Fitting a nanobody to the IIA subunit of a fructose transporter

How does a protein grip a surface that is partly oily and partly charged? Nonpolar side chains favor being covered, while charged and polar groups give up water only reluctantly unless a partner replaces it. The largely helical site considered here, on PTS fructose transporter subunit IIA from an unclassified Erwinia, poses both problems: leucines, a phenylalanine and a methionine lie among glutamates and glutamines. Every structure and every effect on binding described below is predicted by computation, not measured.

The target sequence is: MLQFIVATHGPLCQALIESAEMIFGELTGIKAVSLTNEGGIEAFRTEITKKIDDALLNHDGVLVLCDLLSGTPWNVASAHALHPERVGNVAVVAGVNLPLLLLAQEYSEEADPHFVATQLVKQVTEMVIQAMPVIHQTSEDF

The starting nanobody, a VHH of 114 residues, is: QVQLVESGGGLVQAEGSLRLSCLVSGDISNYLSVGWYRQAPGKQREFVARIMFFGAIQYADSVRGRFTISKDNSKKTLYLQMGSLQPEDTAVYYCRLLKKTAYWGQGTQVTVSS

Modelled complex:
Amino acid sequence: MLQFIVATHGPLCQALIESAEMIFGELTGIKAVSLTNEGGIEAFRTEITKKIDDALLNHDGVLVLCDLLSGTPWNVASAHALHPERVGNVAVVAGVNLPLLLLAQEYSEEADPHFVATQLVKQVTEMVIQAMPVIHQTSEDF
Amino acid sequence: QVQLVESGGGLVQAEGSLRLSCLVSGDISNYLSVGWYRQAPGKQREFVARIMFFGAIQYADSVRGRFTISKDNSKKTLYLQMGSLQPEDTAVYYCRLLKKTAYWGQGTQVTVSS
């Protein structure tokens, strides 16, 4: 079982979770950590460190989903993920969006956060799509 | 408790086709995903295909281009059309519905002879 943490600048993490729950209903195994102007990097570091440490007590690993590559959430989370004593149990992905968060639910029973990170990065590229004129296929509902 | 019943498995020669069905006792439109998994003897259960609630369809690389997943909400049925079958496709096939937890069928055996 993996714990997912959505870690973003400002309230984007909570907004993503709320939008997912609006569409699908209550989700489990997802926590949010927001970098705020008021708390700054120190409050963020304290909160995400506590959430990672707590999650590793009762989960096989943690996958942190950040907004921006090289942003503060990414840099702080990566310090945990790249630590020699944690590299097997913590992974980080940047570029979280609503499809990626929903896709992560397919992997909640997995134990290896690095395997899941690889799968999410591979599969989300199929979900960011330009609307194009298309030749209509046989209409079959999903 | 939702119930899932797979059917359509059997013995088929290589290059043959089968269509699997999964009949669900309730509405299938309220799941995050609906899909198919398989387990060969001595191997872990593996992902085959799924339909996400927002319509995206995903396939395992080993079946892409050969298998087609579909559903009929009015018949409460999930389908897997399997073409160009090979001996490596021999497995028990399970349908899966994901909501807060995963619901699994009992499975149907597919055996592909050379």

Residues are numbered sequentially along each chain, not by an antibody scheme. Each variant carries one mutation in the nanobody and is compared with the current lead, the best design so far, which at first is the starting design.

1. Arg50, in the binder's CDR2, lies against the target's Glu106, forms a salt bridge with it, and hydrogen-bonds to Tyr107 and Gln123. What is the verdict on R50K? It is predicted to be detrimental. Lysine keeps the Glu106 contacts but loses the hydrogen bonds, although the binder's Gln58 picks up Gln123. Charge alone seems insufficient: arginine's broad guanidinium group can serve more partners at once than lysine's amine.

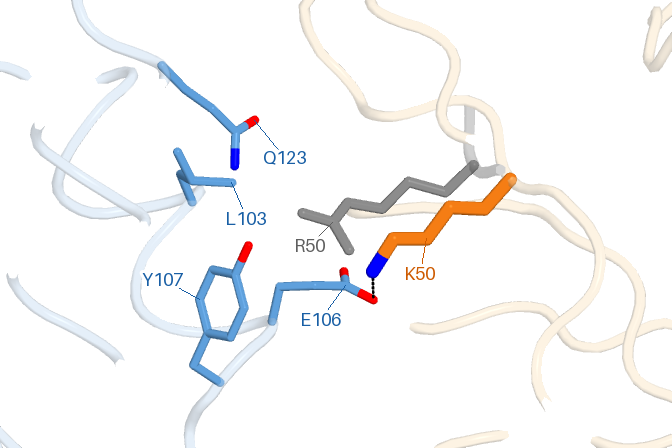
R50K, with the old side chain in gray, the new one in orange, and the target's Leu103, Glu106, Tyr107 and Gln123 in blue. In every panel, a dashed line is a polar contact in that particular model; the discussion ignores those that don't recur across predictions.

2. Phe54, also in CDR2, covers the target's Leu102 and Met127. What does F54I do to the strength of the complex? Nothing notable, in the prediction. Isoleucine still meets Met127, but both it and the binder's Phe53 lose touch with Leu102. A smaller hydrophobic side chain apparently suffices here.

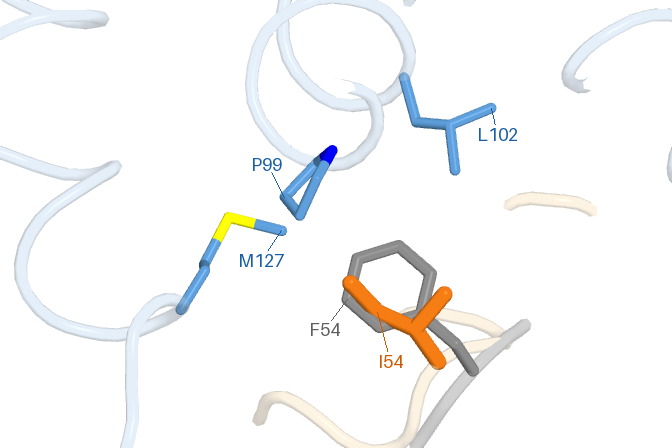
F54I beside the target's Pro99, Leu102 and Met127.

3. The binder's Ile57, in CDR2, only grazes the target's Glu126. Does I57V make a better, worse or equivalent binder? An equivalent one, as modelled. Valine is just as distant, and the binder's Phe53 slips off the target's Leu102. The lost methyl group was probably doing little for the interface.

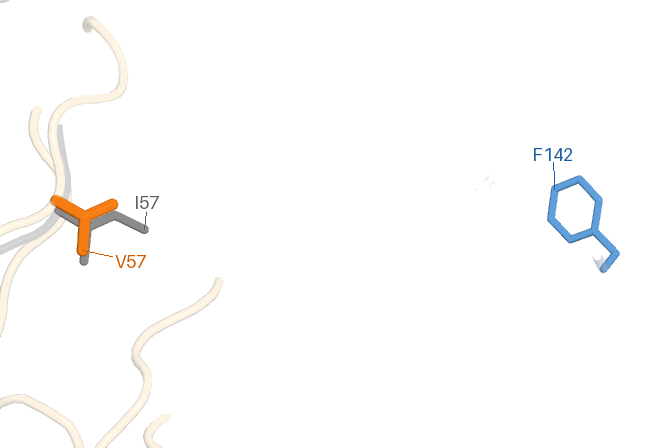
I57V with the target's Phe142.

4. Leu32, in the binder's CDR1, rests against the target's Phe24, Leu102 and Gln105. How should we judge L32M? The computed effect is neutral. Methionine retains Phe24 and Gln105 while letting go of Leu102. Being flexible, nonpolar and close to leucine in size, it plausibly fills much the same space.

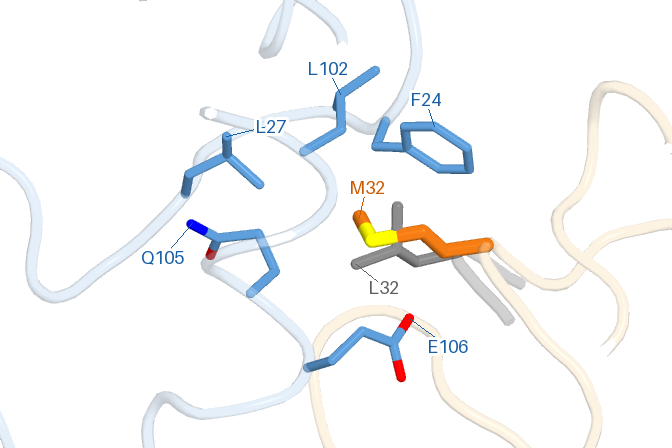
L32M among the target's Phe24, Leu27, Leu102, Gln105 and Glu106.

5. In CDR3, the binder's Lys100 forms a salt bridge with Glu26 in a target loop. How does K100R affect the complex? Its predicted strength hardly changes. Arginine settles against the target's Gly25 instead, without the salt bridge. That ion pair may be worth little, as is common where water competes for the charges.

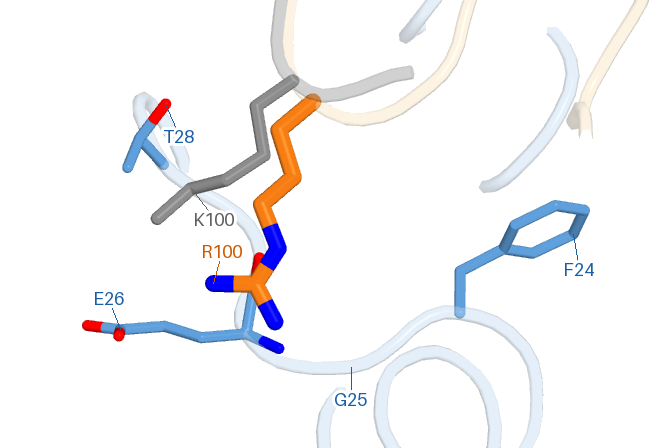
K100R near the target's Phe24, Gly25, Glu26 and Thr28.

6. Asn30, in CDR1, makes only glancing contact with the target's Phe24. Is the N30K variant better, worse or equivalent? It is expected to bind about equally well. The lysine finds no lasting partner on the target, so its added charge probably stays in solvent.

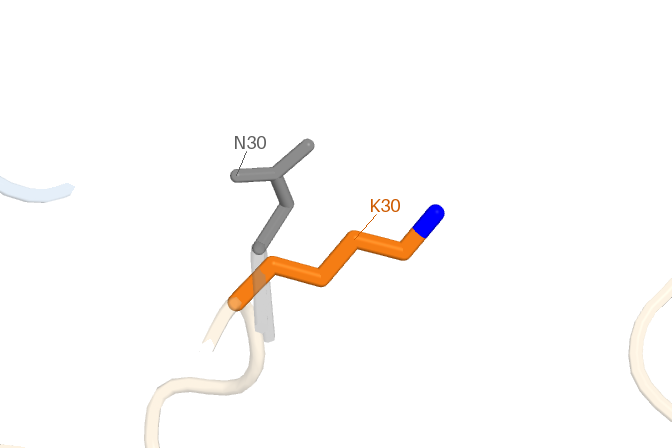
N30K, with no target residue close enough to be drawn.

7. The binder's Leu98, in CDR3, lies against the target's Gln105 and Glu106. What is the verdict on L98K? The prediction is beneficial, and this variant becomes the current lead. Lysine still leans on Glu106 and now hydrogen-bonds to Ser108 and the backbone of Gln105. Elsewhere, the binder's Ala102 gains a backbone hydrogen bond with the target's Glu109, and its Leu32 trades Leu102 for Glu106. Lysine likely suits this spot because its carbon chain preserves packing while its amine reaches oxygens that leucine cannot bond to.

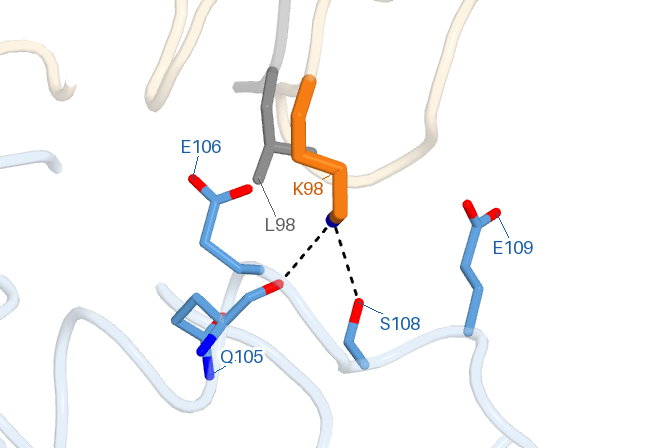
L98K with the target's Gln105, Glu106, Ser108 and Glu109.

8. In the current lead, the binder's Lys100 rests on the target's Thr28. What does K100P do to the strength of the complex? Nothing notable is predicted. Proline meets the target's Leu27, and the nanobody shifts its pose. Among other changes, the binder's Lys98 gains a salt bridge to Glu109, while its Asp61 loses one to Lys122 and its Arg50 releases Gln123. The gains and losses appear to cancel.

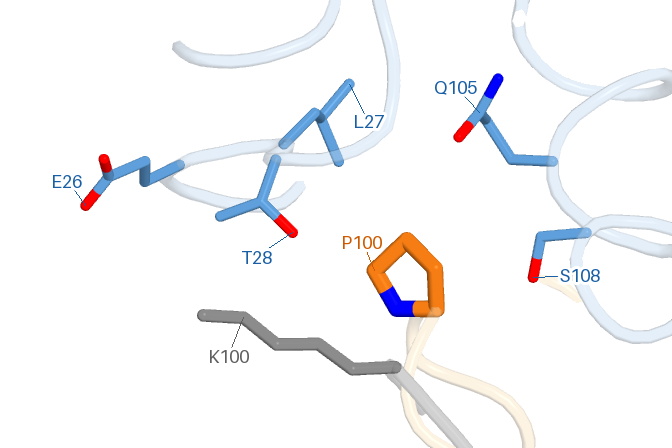
K100P near the target's Glu26, Leu27, Thr28, Gln105 and Ser108.

9. Gln58, in the binder's CDR2, brushes the target's Leu103, Gln123, Glu126 and Met127. Does Q58N give a better, worse or equivalent binder? A better one, by prediction, so it joins L98K in the current lead. Asparagine nestles against Gln123 and hydrogen-bonds both to that residue's backbone and to Glu126, while the binder's Ala56 comes to rest on Met127. Shortening the side chain by one carbon seems to place the same amide where its partners are.

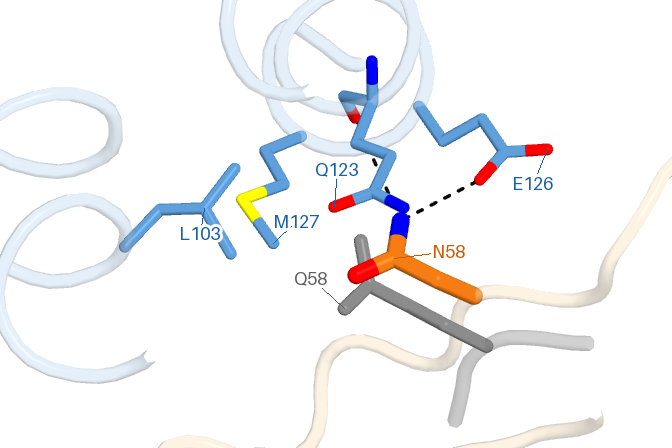
Q58N with the target's Leu103, Gln123, Glu126 and Met127.

10. The binder's Arg50 still pairs with the target's Glu106 and hydrogen-bonds to Tyr107 and Gln123. How should we judge R50M? It is computed to be detrimental. Methionine keeps only the packing against Glu106, and the binder's Asn58 now touches Glu126 without bonding to it. Taken with the lysine variant, this suggests that the position depends on arginine's full set of polar interactions.

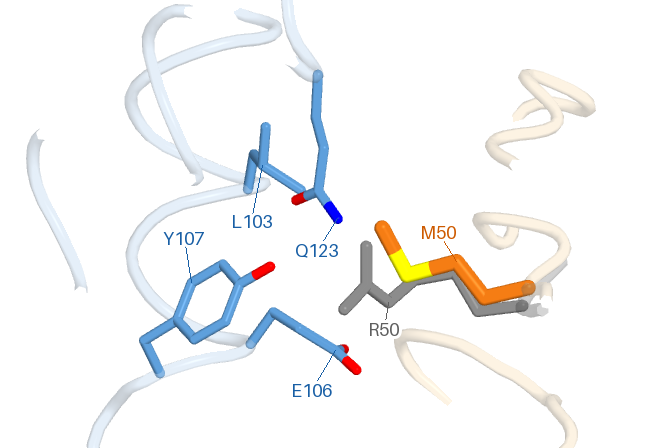
R50M with the target's Leu103, Glu106, Tyr107 and Gln123.

11. Ser33, in the binder's CDR1, hydrogen-bonds to the target's Glu106. How does S33N affect the strength of the complex? It weakens it greatly in the model. Asparagine keeps that bond and also presses against Glu106. Some packing is gained elsewhere, but the binder's Leu32 leaves Glu106 and its Ala102 loses the backbone bond to Glu109. The contacts do not explain so large a drop, though the bigger side chain may crowd the glutamate.

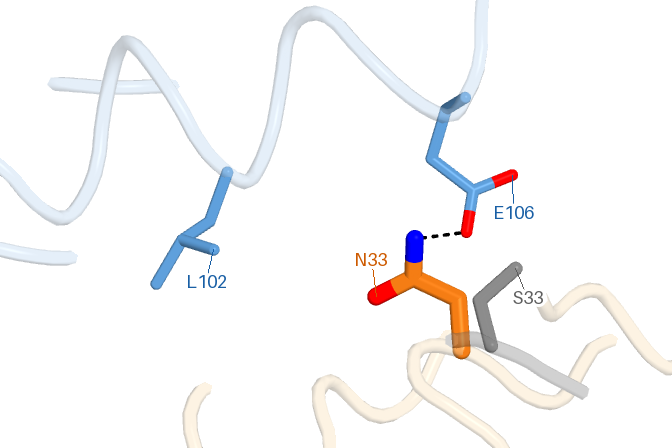
S33N beside the target's Leu102 and Glu106.

12. The binder's Leu32 now sits against the target's Phe24, Gln105 and Glu106. Is the L32F variant better, worse or equivalent? Its predicted binding is much worse. Phenylalanine keeps those neighbors and adds Leu102, yet the binder's Lys98 loses its hydrogen bond to the Gln105 backbone. Since methionine was tolerated, the ring's rigid bulk is a likely cause. Touching more of the target need not mean fitting it better.

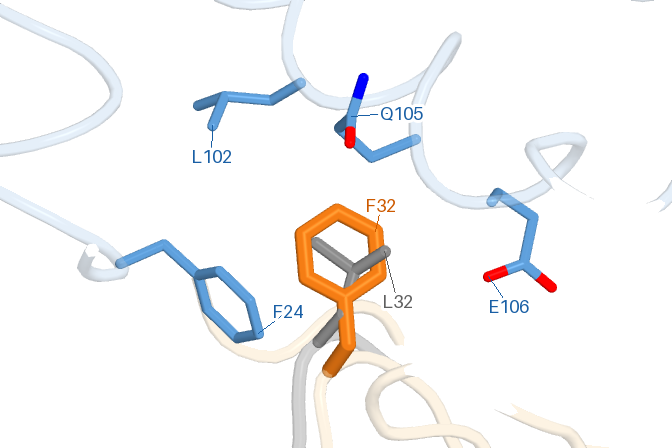
L32F among the target's Phe24, Leu102, Gln105 and Glu106.

13. The binder's Asn58 lies against the target's Gln123 and hydrogen-bonds to its backbone and to Glu126. What is the verdict on N58Y? It is predicted to be strongly detrimental. Tyrosine touches both residues but bonds to neither. The binder also loses the salt bridge from its framework Arg64 to Glu126, and the packing of Ala56 on Met127. A large ring probably cannot fit where the short amide does without displacing its neighbors.

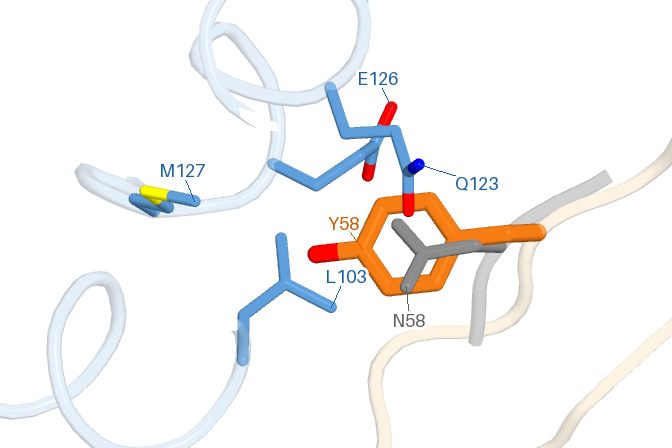
N58Y with the target's Leu103, Gln123, Glu126 and Met127.

14. Met52, in the binder's CDR2, lies on the target's Leu103. What does M52T do to the strength of the complex? The computed complex is far weaker. Threonine scarcely reaches Leu103, and nearby contacts rearrange: the binder's Ala56 leaves Met127, and its Asn58 swaps the bond to Glu126 for another to Gln123. A short, partly polar side chain likely leaves this hydrophobic spot poorly covered.

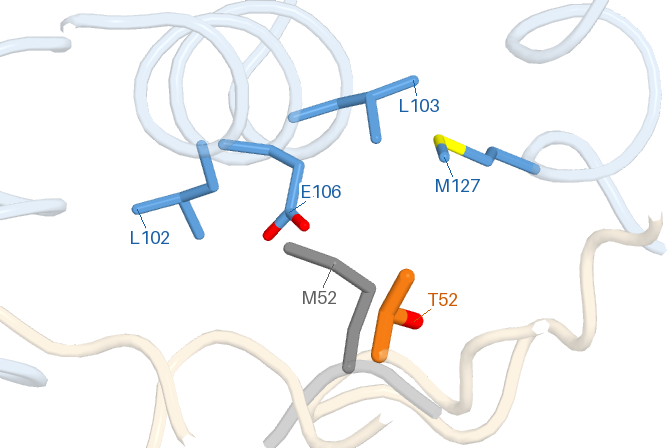
M52T near the target's Leu102, Leu103, Glu106 and Met127.

15. In the current lead, the binder's Lys100 forms a salt bridge with the target's Glu26 and touches Thr28. Does K100S make a better, worse or equivalent binder? The prediction says equivalent. Serine gives up both interactions and only skims the target's Ser108 and Glu109. With arginine and proline also tolerated, this side chain seems to contribute little.

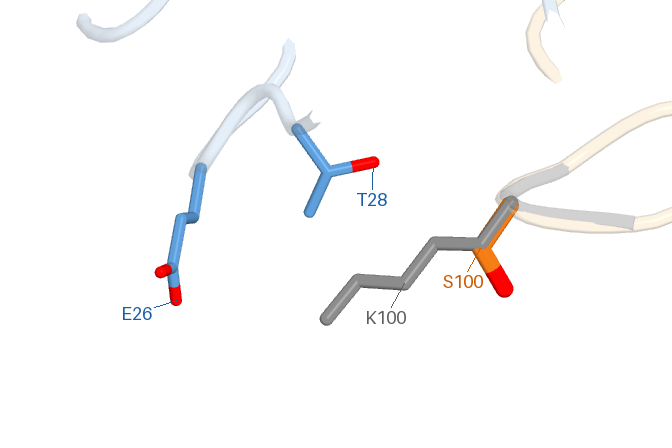
K100S near the target's Glu26 and Thr28.

16. The binder's Asn58 links the target's Glu126 and the Gln123 backbone through hydrogen bonds. How should we judge N58R? Its expected effect is detrimental. Arginine touches Gln123 and forms a salt bridge with Glu126, but the backbone bond disappears. The binder's Arg50 also loses its salt bridge to Glu106 and its bond to Tyr107, and Asp61 parts from the target's Lys122. The long, charged side chain appears to disrupt more than it adds.

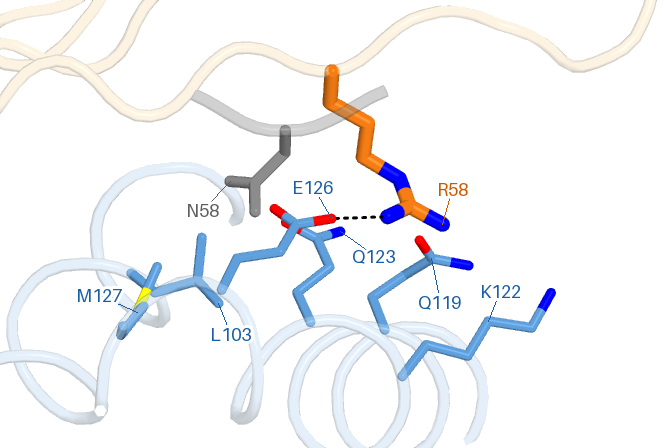
N58R among the target's Leu103, Gln119, Lys122, Gln123, Glu126 and Met127.

The best design overall carries L98K and Q58N. It is predicted to bind far better than the starting nanobody, and its interface is modelled with confidence.

Its sequence is: QVQLVESGGGLVQAEGSLRLSCLVSGDISNYLSVGWYRQAPGKQREFVARIMFFGAINYADSVRGRFTISKDNSKKTLYLQMGSLQPEDTAVYYCRLKKKTAYWGQGTQVTVSS

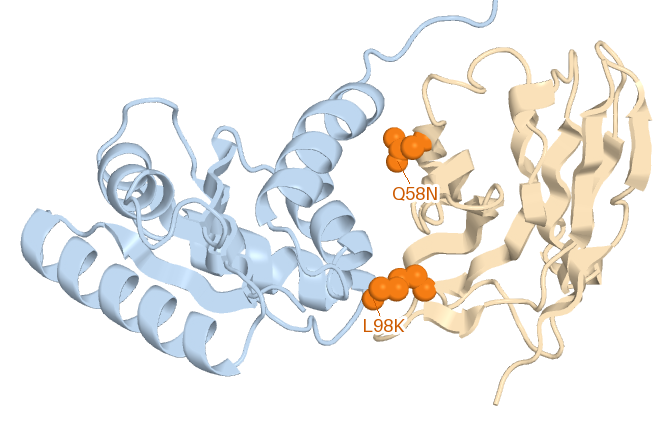
The whole final complex, with the target in pale blue, the binder in pale orange, and the side chains that differ from the start as orange spheres.

What, then, does this target want? The predictions favor a closely fitted polar network around its Glu106, supplied by the binder's Arg50, small Ser33 and Arg96, the last of which was never varied. They favor lysine at binder position 98, reaching the target's Ser108 and Gln105 backbone, and a short amide at 58, between Gln123 and Glu126. On the oily side, they favor Met52 over the target's Leu103, leucine or methionine at 32 against Phe24, and phenylalanine or isoleucine at 54 against Met127, beside the untested Phe53. Binder positions 30, 57 and 100 tolerate the changes tried.

The predictions argue against added bulk at 32, 33 or 58, a short polar residue at 52, and replacing Arg50 with either lysine or methionine. Here, a new contact is a poor bargain when it unsettles the hydrogen bonds already in place.